Interviewer: The target is the Pvc16 N-terminal domain-containing protein from Leptolyngbya: MIPAISKALANVLAIETSLNEVERVDFNPPSQSLMGKAALNIYCYNYCCAEKKPTLPEVALAFVISAWDTPAWGDQPLLSEALSSLKKHRQLEPKFLSPELEDYQALSIEVNAIPAIEPVVLWESLGLPMRPALYVTVKVPT

The starting minibinder is: GRFVRERDFKDFSYFQANFVYDQSKNTLRANATARTKDGKTYRMDVSLDYDDLLDEVREERGDDDDREVGHNDVLDYAFFRILRRIKRAIRQ

Designer: All structures and binding outcomes here are computed by a model, not measured.

Interviewer: What does Phe3Asn/Asn18Phe do to the binder?

Designer: It ranks about level with the start, which remains the running best. Asn3 gives up contact with target Leu101 and Val140 but hydrogen-bonds to target Tyr104. Phe18 makes the opposite trade, losing a hydrogen bond to target Asn46 and gaining contact with target Tyr45.

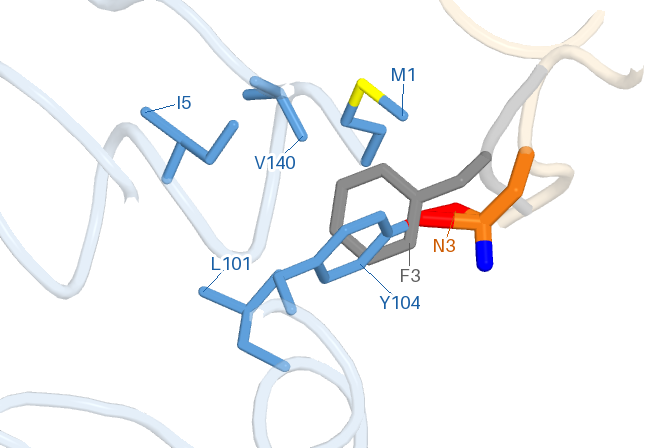
Phe3Asn, old side chain gray and new orange, with target residues including Met1, Leu101 and Tyr104 in blue. Here and below, any dashes link polar atoms that lie close in one sampled model; only those that persist from model to model count as bonds in the text.

Interviewer: And Ala17Phe/Gln23Glu?

Designer: Predicted binding is similar, so neither stays. Phe17, on the binder's first strand, leans against target Tyr47, and loop residue Glu23 forms a backbone hydrogen bond with target Ser125. Contacts lost elsewhere may offset these gains.

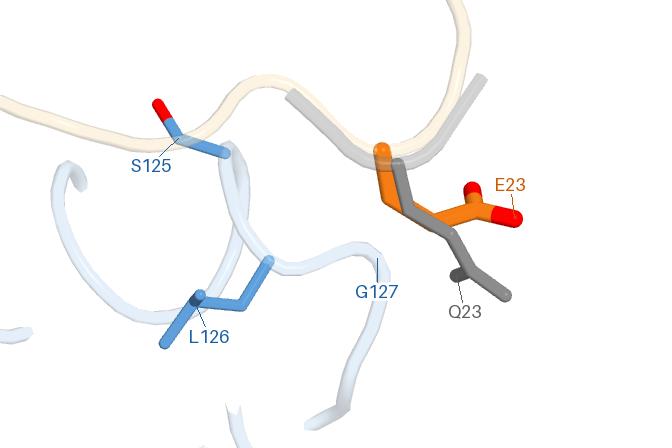
Gln23Glu beside target Ser125, Leu126 and Gly127.

Interviewer: What about Gly70Met?

Designer: The ranking holds steady, and glycine stays. Even with a long side chain, this loop position only grazes target Asn28.

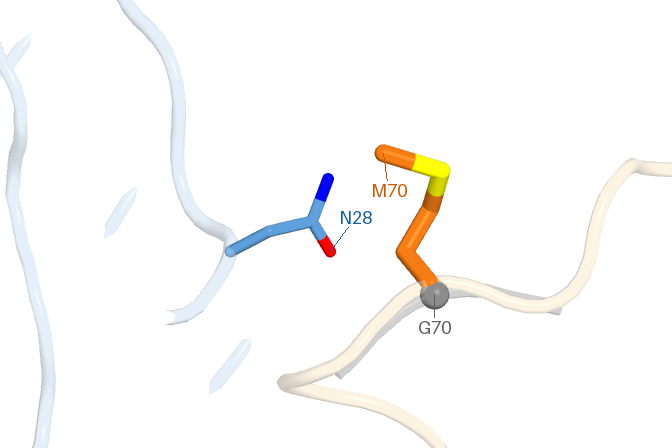
Gly70Met near target Asn28.

Interviewer: How does Val4Pro fare?

Designer: It is predicted to bind better and becomes the running best. Val4 lies against target Tyr47, Cys49 and Val59, whereas Pro4 meets target Met1. Binder Arg2 gains a backbone hydrogen bond to that methionine, though binder Lys37 loses its salt bridge to target Glu51. Proline restricts the backbone, which may hold this loop in a useful shape.

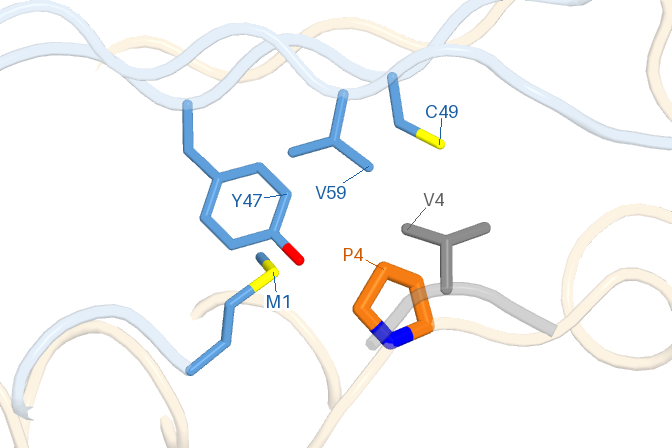
Val4Pro with target Met1, Tyr47, Cys49 and Val59.

Interviewer: What happens with Glu6Arg/Tyr14His?

Designer: This mutant ties with the running best and is set aside. Arg6 keeps the loop's contact with target Leu56 and adds neighbouring Pro57, while the smaller His14 largely loses tyrosine's contact with target Ala50.

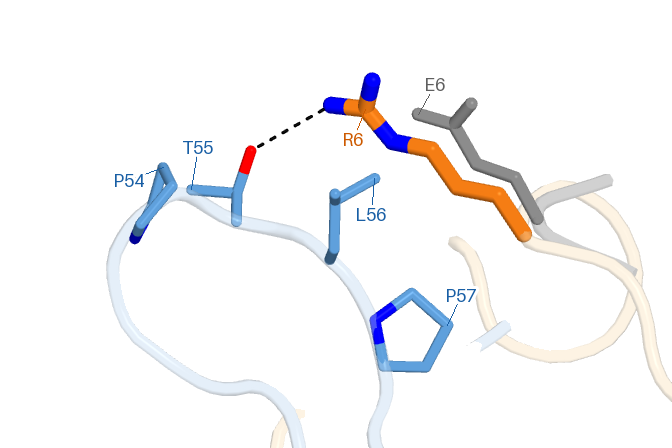
Glu6Arg beside target Pro54, Thr55, Leu56 and Pro57.

Interviewer: And Ala17Val?

Designer: It ranks higher and is carried forward. Either residue pairs its backbone with target Tyr47. Nearby, binder Gln16 gains a hydrogen bond to target Asn46, while binder His71 loses one to target Asn28. Valine's beta-branched side chain favors strands, so it may steady the pairing. The larger phenylalanine brings no gain here, though it comes with another swap.

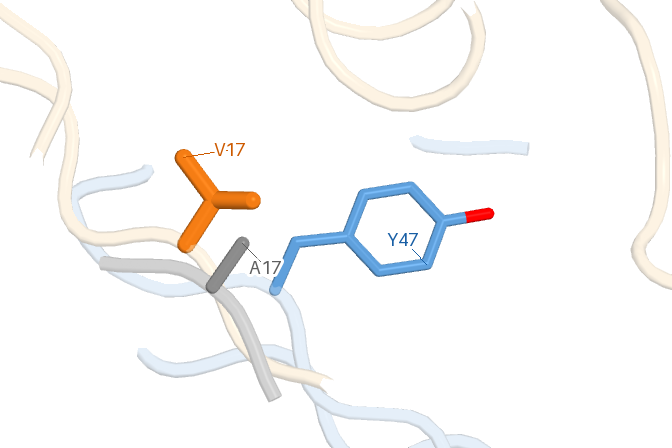
Ala17Val next to target Tyr47.

Interviewer: What does Arg2Gln do?

Designer: Predicted binding hardly moves, so arginine stays. Arg2 only brushes target Met1 in this prediction, while Gln2 hydrogen-bonds to it through the backbone, which needs no particular side chain.

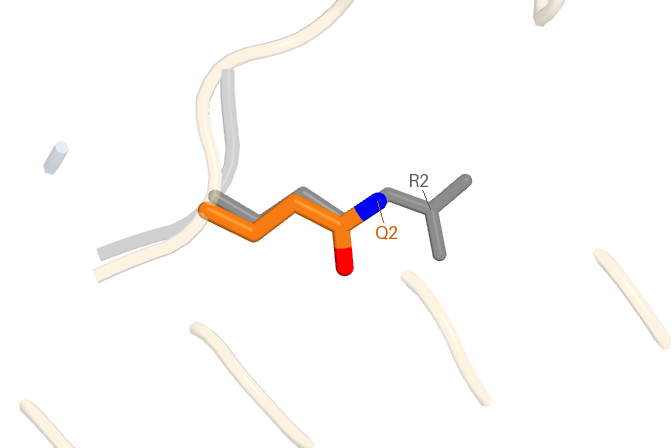
Arg2Gln, with no target residue close enough to draw.

Interviewer: And Arg2Lys/Phe12Met?

Designer: The pair ranks about the same and is dropped. Lys2 makes that same backbone bond to target Met1, and loop position 12 merely skims target Glu51 with either side chain.

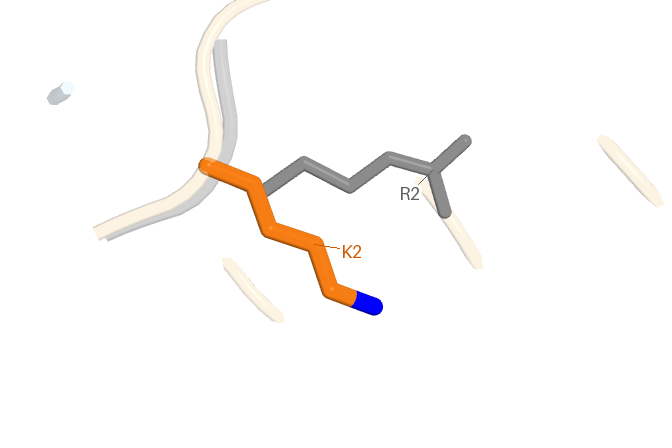
Arg2Lys, with no target residue near enough to show.

Interviewer: How about Arg2Ile/Leu75Phe?

Designer: It is predicted to bind far worse and is discarded. Ile2 settles against target Met1. On the binder's second helix, Leu75 touches target Ile2 and Cys44, and Phe75 also reaches target Tyr45, Asn46 and Tyr47. Binder Gln16 loses its bond to target Asn46, and binder Asp76 its packing against target Met1. The ring may crowd the paired strands, but neither swap is tested alone.

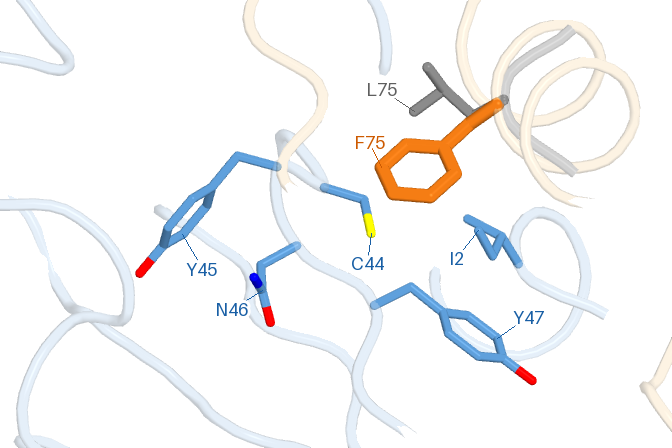
Leu75Phe among target Ile2, Cys44, Tyr45, Asn46 and Tyr47.

Interviewer: What about Val17Ala/Asp73Ser?

Designer: By the model, it is less likely to bind, so the running best stands. Ala17 keeps the pairing with target Tyr47 and even adds a backbone bond to target Asn46, though binder Pro4 leaves target Met1. Position 73 scarcely reaches target Pro3 either way. Losing valine's strand preference is the likelier cause, given what Ala17Val does alone.

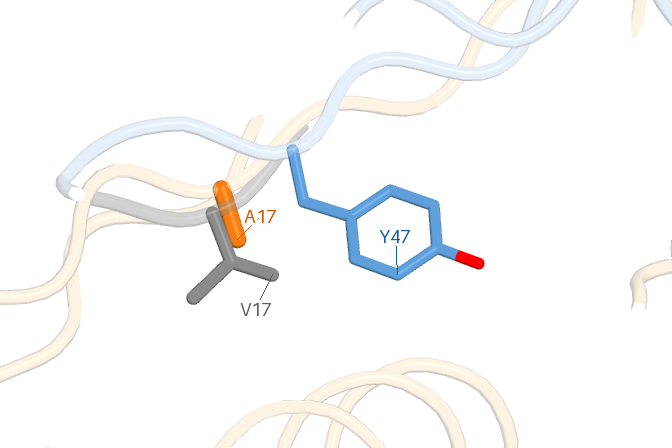
Val17Ala next to target Tyr47.

Interviewer: And Gln16Ser/Gln23His?

Designer: This mutant ranks higher and becomes the running best. Ser16 preserves glutamine's hydrogen bond to target Asn46 and contact with target Cys48, using a shorter, less flexible side chain. Where Gln23 just brushes target Ser31, His23 rests on target Pro29 and hydrogen-bonds to the backbone of target Pro30. That foothold could explain the gain, but the two swaps cannot be separated.

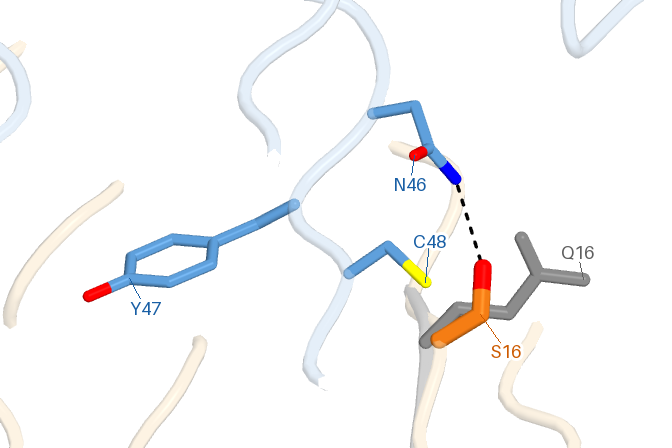
Gln16Ser with target Asn46, Tyr47 and Cys48.

Interviewer: What comes of Phe19Val/Leu75Phe?

Designer: Predicted binding is essentially unchanged, and neither is kept. Phe75 again spreads along target Cys44 through Tyr47. Val19 keeps the backbone pairing with target Tyr45 and packs against it, but loses a bond to target Tyr43. Shrinking residue 19 may make room for the ring at 75, although this mutant also differs from the earlier Phe75 one at positions 2, 16 and 23.

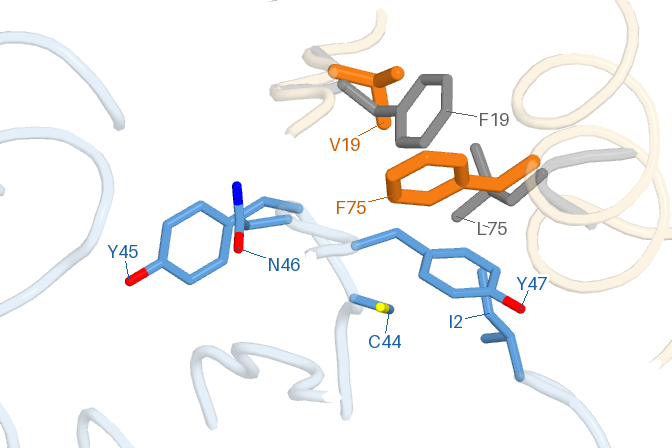
Phe19Val/Leu75Phe with target Ile2 and Cys44 through Tyr47.

Interviewer: And Asn18Phe alone?

Designer: It ranks level, so asparagine stays. A hydrogen bond to target Asn46 and contact with target Ile117 give way to ring packing against target Tyr45, Asn46 and Ala116, apparently an even exchange.

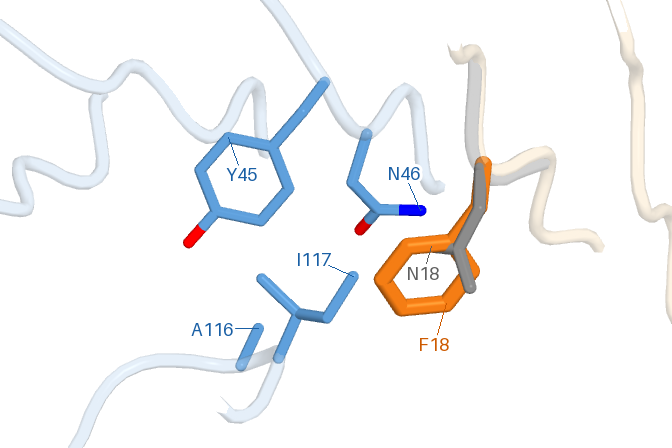
Asn18Phe beside target Tyr45, Asn46, Ala116 and Ile117.

Interviewer: What does Asp73Glu do?

Designer: The model finds it about as likely to bind, and it is not adopted. The longer acid keeps the charge and remains at the fringe of target Pro3.

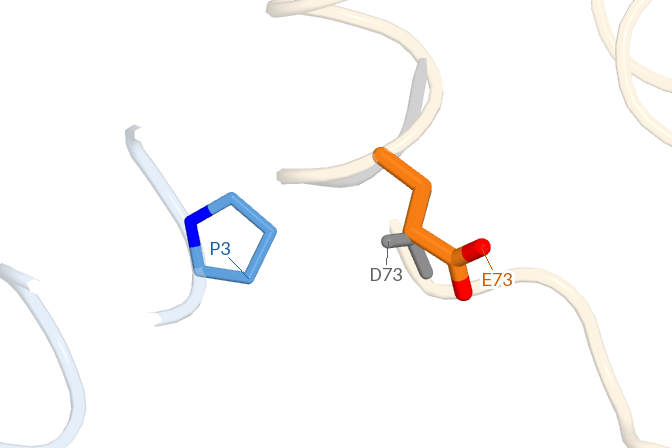
Asp73Glu near target Pro3.

Interviewer: How about Phe9Ile/Phe19Tyr?

Designer: It ranks alongside the running best, which stays. Ile9 extends the loop's contact from target Cys49 to Ala50, Glu51 and Pro57. Tyr19 adds packing against target Tyr45 and Tyr47 but loses the backbone bond to target Tyr43. Binder Pro4 also shifts off target Met1, so gains and losses may cancel.

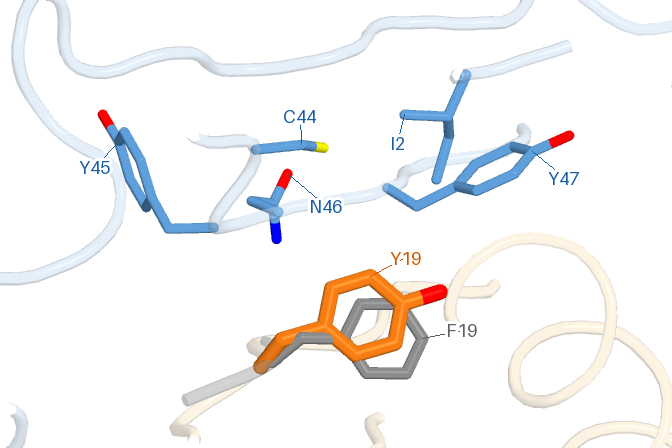
Phe19Tyr with target Ile2 and Cys44 through Tyr47.

Interviewer: And Val20Ile?

Designer: It is predicted to bind about equally, so valine remains. Both branched side chains touch target Ser125, and isoleucine exchanges one hydrophobic partner, target Leu126, for another, Ile117.

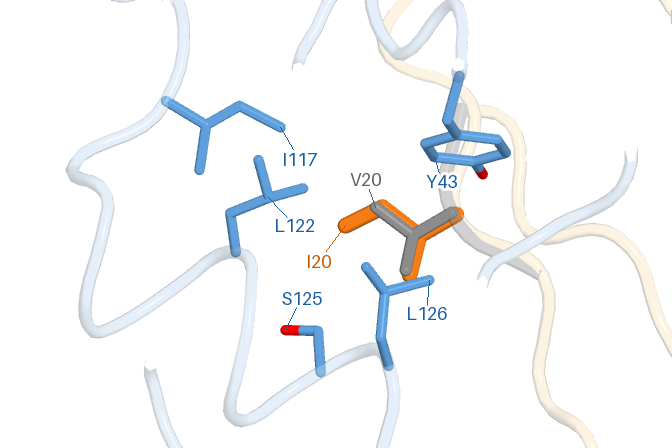
Val20Ile among target Tyr43, Ile117, Leu122, Ser125 and Leu126.

Interviewer: Which design ranks highest overall?

Designer: Val4Pro/Gln16Ser/Ala17Val/Gln23His, which is predicted to bind far better than the start and has a confidently modelled interface: GRFPRERDFKDFSYFSVNFVYDHSKNTLRANATARTKDGKTYRMDVSLDYDDLLDEVREERGDDDDREVGHNDVLDYAFFRILRRIKRAIRQ

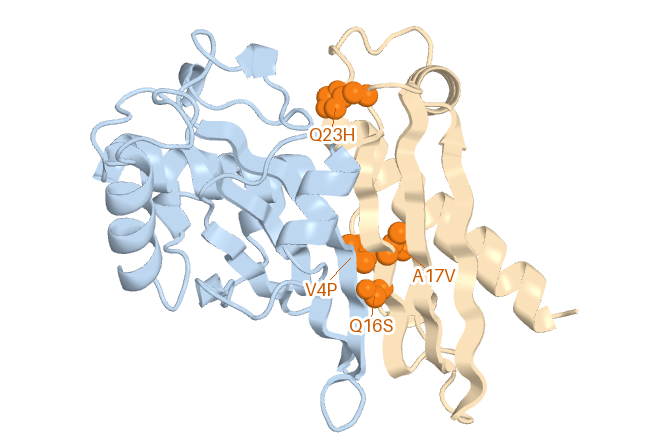
The final complex, target pale blue and binder pale orange, with the changed side chains as orange spheres.

Interviewer: So what does this target want from a binder?

Designer: The predictions favor a strand whose positions 13, 15, 17 and 19 pair, backbone to backbone, with target Glu51, Cys49, Tyr47 and Tyr45. Valine suits 17, a small polar residue serves at 16 beside target Asn46, and 18 and 20 tolerate the alternatives tried.

Around that strand, they favor proline at 4 against target Met1 and, in combination with Ser16, histidine at 23 joining binder Tyr21 on target Pro29. The binder helix supplies hydrophobic Leu75 and Phe79 for target Ile2, Cys44 and Tyr47, and polar Asn72 and Asp76 for hydrogen bonds to target Ser6 and the target's N-terminal backbone. Of those four, only 75 is varied.

They argue against returning to alanine at 17 and suggest caution over phenylalanine at 75 while 19 stays bulky. Extra contacts alone often leave predicted binding unchanged.